Nanobody variants against a bacterial transcriptional regulator

An aspartate sits on a helix of this target, a transcriptional regulator from Pseudomonadota, with its negative charge between a greasy methionine and a positive arginine. The binder is a nanobody, whose variable loops are called CDR1, CDR2 and CDR3. All structures here, and all verdicts on whether binding rises, falls or holds, are computed rather than measured.

The target sequence: MMEVKAVIRPSKLPALRTALMETPGFPGMTVAKVEGCSAPSKTSKANIKDELTDYSAKVRVEIICNDEVAEVLMDRIVTVCQTGQVGDGVVWCTPVPKAFFIAKSTA

The starting nanobody: QLQLVESGGGLVQAGGSMRLSCAASGTGIIFDMGWHRQAPGKQRELVAKIRIFRTYYDDSVKGRFTISRDNTKNTVYLQMNSLKVEDTAVYYCAAEVYSDRISDYWGQGTQVTVSS

Backbone model:
């Protein structure tokens, strides 16, 4: 199994939830309110003072899924959540050797 | 509404090359784009698909066909090299698109004919 993780803009969560709910094999996700700090962009100095705030509100998303869905989920997270601006966040995945959904009633 | 317009099909001799294009216009977030084909008397089959992190190729075209995408123009290309008579088909552009739900969109198709 895989764990897909992301840090995204809070404003993107409603659209992301809707898109993932329509994604075959999406098992659900856990969200947490977090704070992030991005490295300054090299594209414009006019905005550097606004980009150097302490921390900004973000949402962390965690999805435990089958291996075959992980890349589709990552693709959808990037596509829905990107704006092209600093602070869009990051998506990644890691192998999970053992995972079990607690509600599963069969042995 | 999304519209997909294919171009670049036609007649080519075996061993030749051809490049198909598909331009997407309209609204929605395009998750992926790709090409399917339907040979006479056969079912439509996936040929190639492009996403952010991965491309897919059918085994029959691996090493001969290359899919690419210009993200700034929402245009996908299929470079077809070392063409075989078996590649003769109508080629359809397809896209998986999100607006308020996920939907599949299809082009009208372009004929590719490979003569021996």
């Amino acid at each position: 199994m895989m764990e897909v993780k992301a840090v995204i803009r809070p404003s993107k969560l409603p659209a992301l939830r809707t898109a993932l709910m329509e994604t075959p094999g999406f098992p659900g996700m856990t969200v947490a309110k977090v704070e992030g700090c991005s490295a300054p962009s090299k594209t414009s100095k006019a905005n550097i003072k606004d980009e150097l705030t302490d921390y900004s509100a973000k949402v962390r998303v965690e999805i435990i899924c089958n291996d075959e869905v992980a890349e589709v989920l990552m693709d959808r997270i990037v596509t829905v959540c990107q704006t092209g601006q600093v602070g869009d966040g990051v998506v990644w995945c890691t192998p999970v050797p053992k995972a079990f959904f607690i509600a599963k009633s069969t042995a | 509404q999304l519209q997909l317009v294919e171009s670049g099909g036609g007649l080519v001799q075996a061993g030749g090359s051809m490049r198909l294009s598909c331009a997407a216009s309209g609204t929605g977030i395009i998750f992926d784009m790709g090409w399917h084909r339907q040979a006479p008397g056969k079912q439509r089959e996936l040929v190639a698909k492009i996403r952010i992190f991965r491309t897919y190729y059918d085994d029959s075209v691996k090493g001969r066909f290359t899919i690419s995408r210009d993200n700034t123009k929402n245009t996908v290309y299929l470079q077809m090299n070392s063409l075989k008579v078996e590649d003769t088909a109508v080629y359809y552009c397809a896209a998986e698109v999100y607006s308020d739900r996920i939907s599949d969109y299809w082009g009208q198709g372009t004929q590719v004919t490979v003569s021996s």

Numbering runs sequentially along each chain, without an antibody scheme. Substitutions are always in the binder, and each variant is built on the best design so far and compared with it.

The first variant combines F31Y in CDR1 with Y98F in CDR3. The starting design has no reliable placement on the target, so its contacts are unknown. The pair is predicted to leave the nanobody binding less tightly. One ring gains a hydroxyl and the other loses one, but the variant's placement is too uncertain to explain the result.

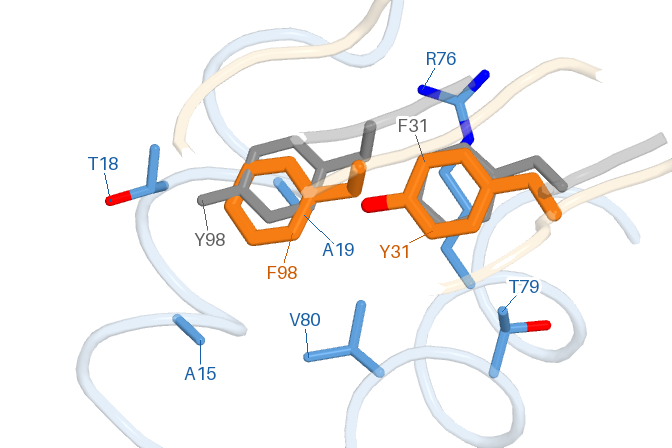
F31Y and Y98F near target A15, T18, A19, R76, T79 and V80, with old side chains gray, new ones orange and target residues blue. Each close-up shows one of several predicted models, with close polar atoms joined by dashes; the discussion ignores those that don't recur across predictions.

I30L in CDR1 and I102V in CDR3 reshape one isoleucine and shorten another. Introduced together, they impair predicted binding. Again there are no trustworthy contacts to interpret.

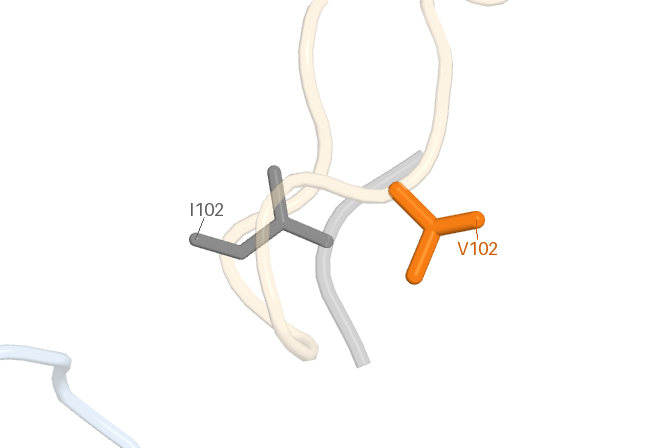
I102V, with the old binder laid onto the new pose and no target residue near enough to draw.

I52V in CDR2 and I102L in CDR3 also exchange similar hydrophobic side chains. This is likely a setback, and the model remains too uncertain to say why.

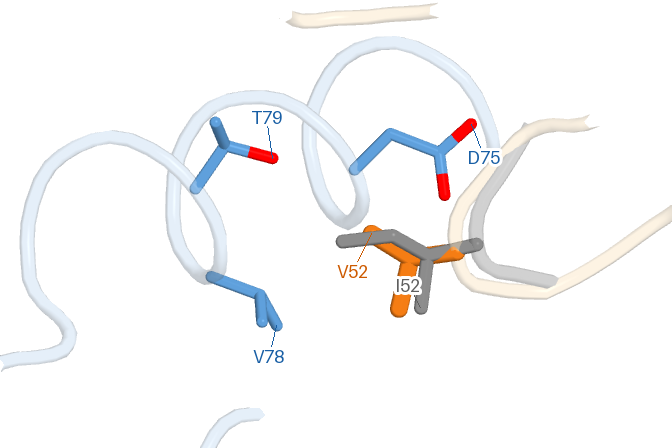
I52V beside target D75, V78 and T79.

Y98H and R101H put histidines into CDR3. This variant is expected to lose affinity, with no dependable structure to supply a reason. The starting design remains the best so far.

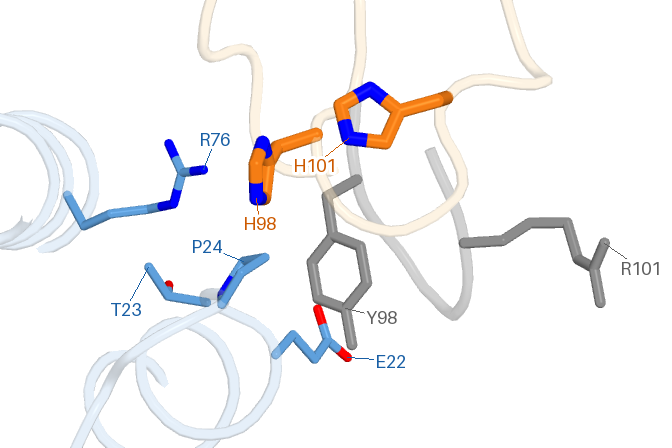
Y98H and R101H near target E22, T23, P24 and R76, with the old binder laid onto the new pose.

R51S replaces a long, charged CDR2 side chain with a small polar one. It is predicted to tighten binding, and it is carried forward. The nanobody now has a credible placement, with S51 hydrogen bonding to target D75. Arginine might seem the natural partner for an aspartate, but there is probably room here only for something short.

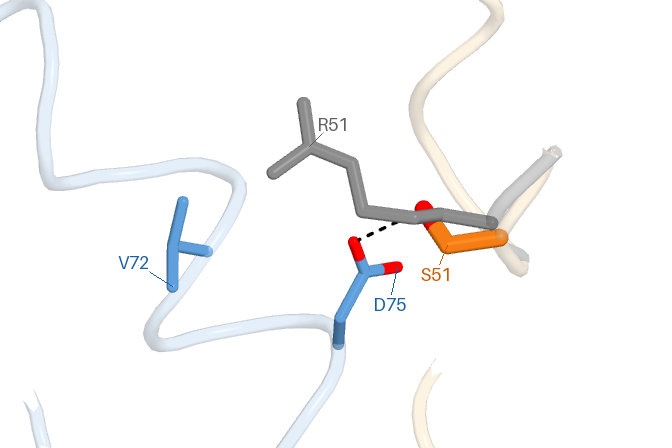
R51S beside target V72 and D75.

Next come I29Q and D100G. Binder I29 rests against target T79 and V80, while D100 grazes target T18 and E22. Together the substitutions improve modelled binding, and both join S51 in the best design so far. Q29 stays against target T79 and hydrogen bonds to its backbone, and G100 just brushes target T18. Elsewhere, binder F53 meets target E71 and binder I102 meets target R76, though binder R54 also nears that like charge. The new hydrogen bond may help, as may removing an acid near target E22.

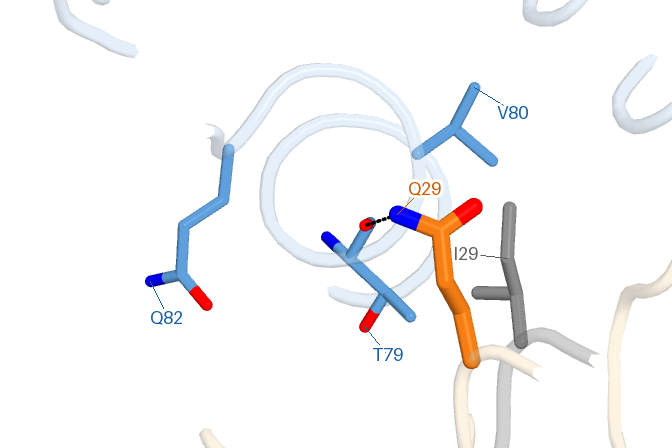
I29Q beside target T79, V80 and Q82.

S51R and R101G change the serine bonded to target D75 and an arginine that skims target E22. This is likely a large setback. The binder can no longer be placed reliably, as with every earlier design carrying R51, although the glycine may contribute.

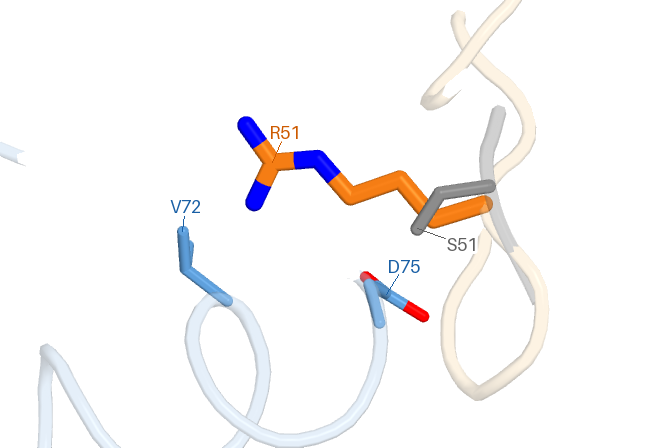
S51R beside target V72 and D75.

Q29T comes with R54H. Q29 bonds to the backbone of target T79, while R54 lies on target E71 and V72, near R76, and forms a salt bridge with D75. The variant is expected to lose much affinity. T29 touches target T79 without the hydrogen bond, and H54 has only a hydrogen bond to target E71. Both replacements may be too short to reach the old partners fully.

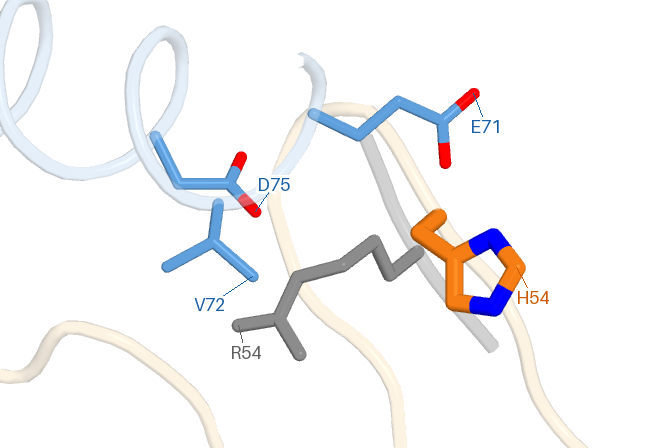
R54H beside target E71, V72 and D75.

I52Y is paired with Y98F. I52 touches target V78 and bonds through its backbone to D75, and Y98 sits on target A19. The pair is predicted to bind far more tightly, giving a new best design so far. Y52 keeps the old contacts and adds a hydrogen bond to target Q82, while F98 spreads across target A15, T18 and A19. Those small side chains plausibly offer a shelf for a nonpolar ring. Y98F also appeared in the unsuccessful first variant, but with a different partner and background, so neither substitution can take sole credit.

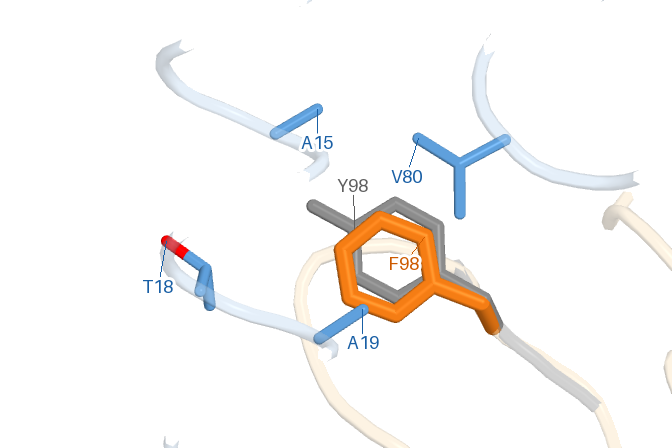
Y98F beside target A15, T18, A19 and V80.

Y52P and R54H both alter CDR2, where Y52 engages target D75, V78 and Q82, and R54 now simply rests on target E71 and V72. In this binder they severely impair predicted binding. P52 merely touches target D75, H54 bonds to target E71, and binder F53 and I102 lose target E71 and R76 respectively. Proline lacks a backbone NH and restricts the loop, which may explain the lost backbone bond to D75.

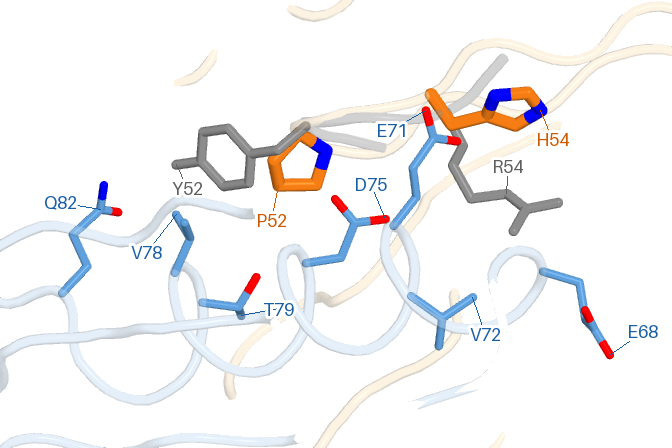
Y52P and R54H near target E71, V72, D75, V78 and Q82.

F31E and F53G replace two rings. F31 covers target R76, T79 and V80. F53 nestles among target E71, M74, D75, V78 and V91, with its backbone bonded to D75. The change is likely a major setback. No reliable complex emerges, but removing so much hydrophobic surface is a plausible cause.

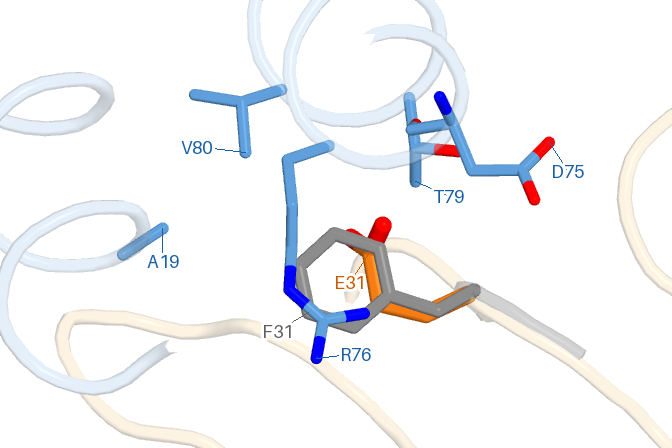
F31E near target R76, T79 and V80, with the variant laid onto the earlier design's pose.

S51N, on its own, changes the serine that hydrogen bonds to target D75. Affinity is expected to fall sharply. N51 presses on D75 without bonding, and binder F53 loses its backbone bond there too. Binder R54 gives up target V72 and gains a salt bridge to E71, while binder I102 leaves target A19. As with arginine, a side chain larger than serine seems to crowd this spot.

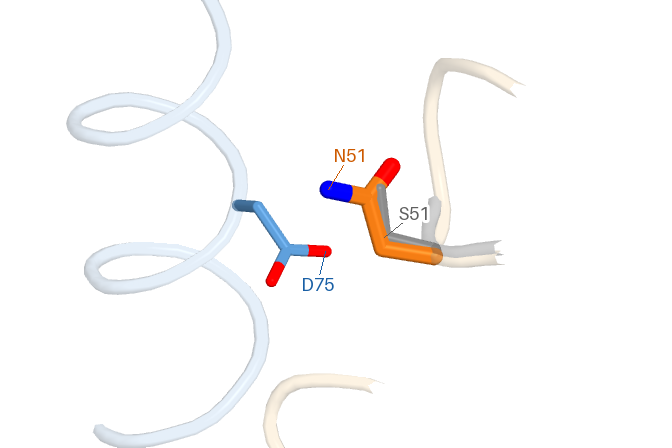
S51N beside target D75.

R54S shortens the side chain lying along target E71 and V72. It is predicted to leave binding much weaker. S54 only grazes target E71 and D75, binder F53 loses target E71, and binder I102 loses target A19 and R76. Arginine seems to provide packing that neither serine nor histidine reproduces, and it may steady the wider interface.

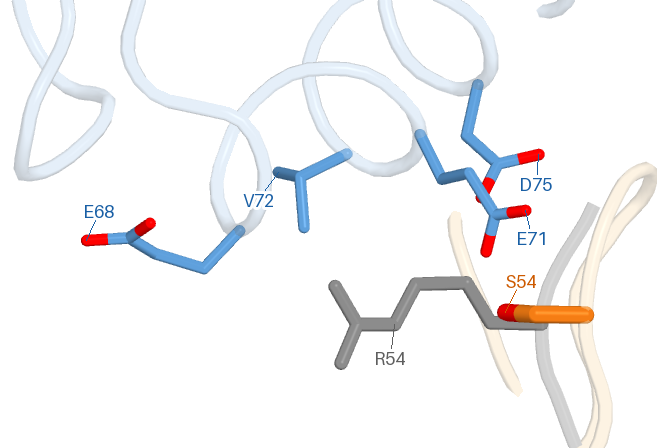
R54S beside target E68, E71, V72 and D75.

Q29I is tried with R54H. Q29 by now touches target T79 and V80 and bonds to their backbone, while R54 leans on target E71 and V72. The combination greatly impairs computed binding. I29 only touches target T79, and H54 bonds to target E71 and D75 but leaves V72. Binder Y52, F53 and I102 also lose contact with target Q82, E71 and A19 respectively. The histidine's hydrogen bonds apparently cannot offset these losses.

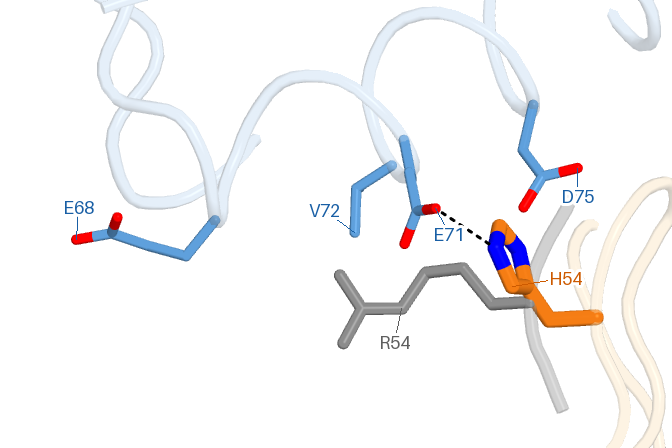
R54H beside target E68, E71, V72 and D75.

F31T and Y52R exchange the ring over target R76, T79 and V80 and the ring that reaches target V78 and Q82. This is likely a big step backward. The placement becomes uncertain, as it did when F31 was last replaced, though neither variant isolates that position.

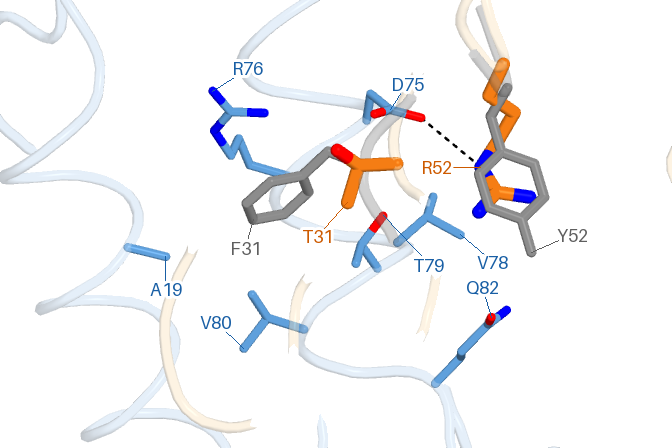
F31T and Y52R near target D75, R76, V78, T79, V80 and Q82.

E96W and R101N fall in CDR3, where E96 forms a salt bridge with target R76 and R101 brushes target E22. The variant is predicted to lose a great deal of affinity. W96 finds no stable partner, N101 still brushes E22, and binder I102 comes away from target A19 and R76. The lost charge pair is the likelier cause, perhaps compounded by tryptophan's bulk.

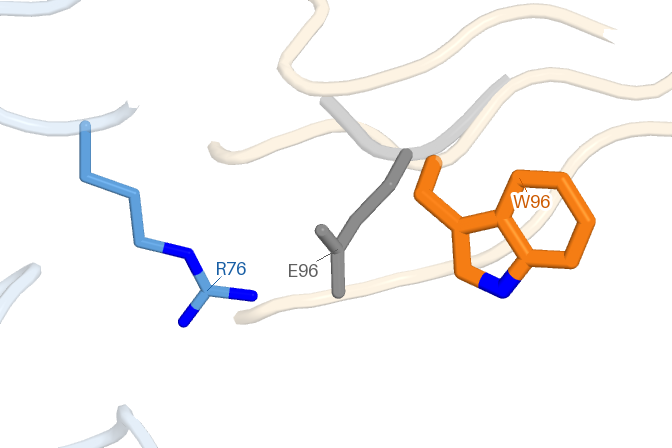
E96W beside target R76.

Q29I returns with I102L. Q29 bonds to the target backbone at T79 and V80, and I102 fits against target A19, E22 and R76, with a backbone bond to E22. Modelled binding becomes far looser. I29 keeps the packing without the hydrogen bonds, and L102 holds only target E22. Binder Y52, F53 and F98 also shed contacts. Both the glutamine's amide and the isoleucine's branching pattern may matter.

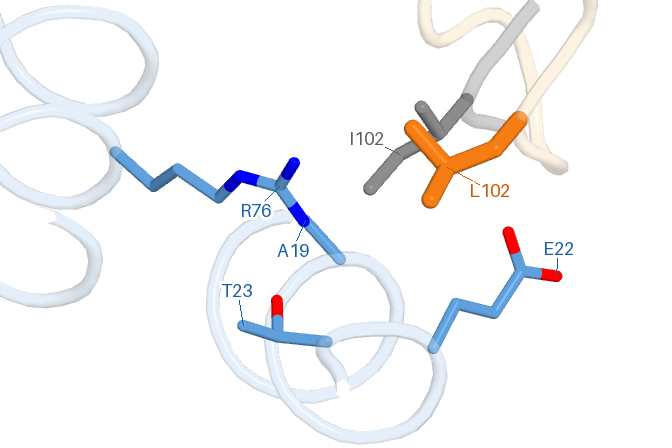
I102L beside target A19, E22, T23 and R76.

R54K and F98L alter the arginine on target E71 and V72 and the ring on target A15, T18 and A19. Together they badly impair predicted binding. K54 forms a salt bridge with target E71 but misses V72, and L98 scarcely reaches the ring's former partners. Binder Q29, Y52 and F53 lose contacts too. Preserving charge and hydrophobicity appears insufficient when the shapes change.

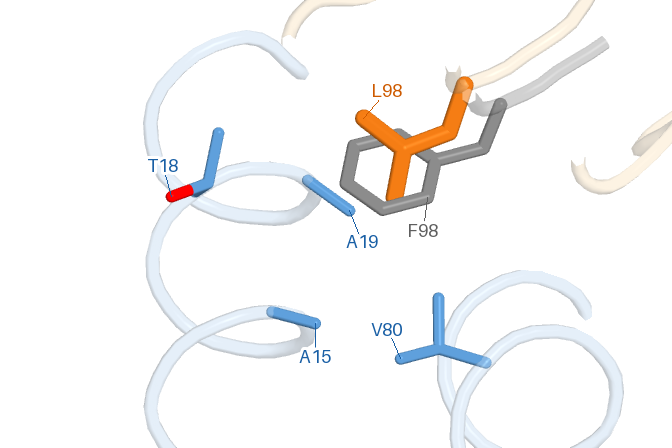
F98L beside target A15, T18, A19 and V80.

F53Y and R101K modify the ring among target E71, M74, D75, V78 and V91 and the arginine skimming target E22. This is likely a large setback. Y53 loses target E71, V91 and the backbone bond to D75, while K101 still skims E22. Binder Y52, R54 and I102 give up contacts as well. The added hydroxyl may fit poorly in a largely nonpolar pocket.

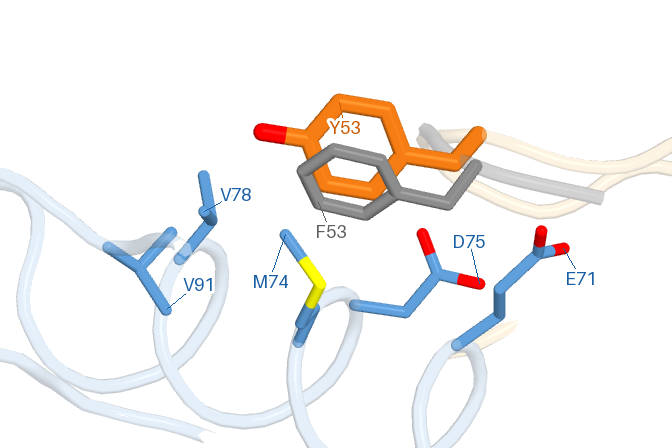
F53Y beside target E71, M74, D75, V78 and V91.

The best design overall carries I29Q, R51S, I52Y, Y98F and D100G. Its interface is modelled with confidence, and it is predicted to bind far better than the start.

Its sequence: QLQLVESGGGLVQAGGSMRLSCAASGTGQIFDMGWHRQAPGKQRELVAKISYFRTYYDDSVKGRFTISRDNTKNTVYLQMNSLKVEDTAVYYCAAEVFSGRISDYWGQGTQVTVSS

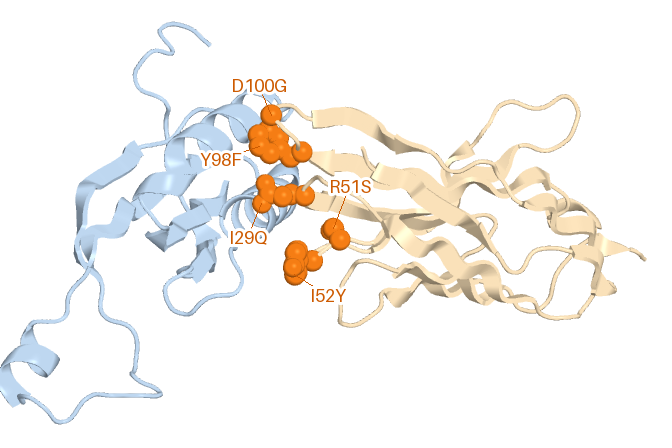
The whole final complex, with the target pale blue, the binder pale orange and side chains that differ from the start as orange spheres.

The predictions favor a binder that holds target D75 through a small serine at position 51 and the backbone of positions 52 and 53. Around that anchor they favor aromatic rings: F53 against target M74, V78 and V91, Y52 reaching target Q82, F31 over target R76, T79 and V80, and F98 on target A15, T18 and A19. Completing the interface, Q29 bonds to the target backbone at T79 and V80, R54 lies along target E71 and V72, E96 pairs with target R76, and I102 spans target A19, E22 and R76.

The clearest things to avoid in the binder are a larger side chain at 51 and a small one at 54. Paired substitutions also argue against removing the rings, putting proline at 52, adding a hydroxyl at 53, or giving up the amide at 29, the acid at 96 or the isoleucine at 102. In these models, even chemically conservative substitutions can cost a great deal when they disturb the fit.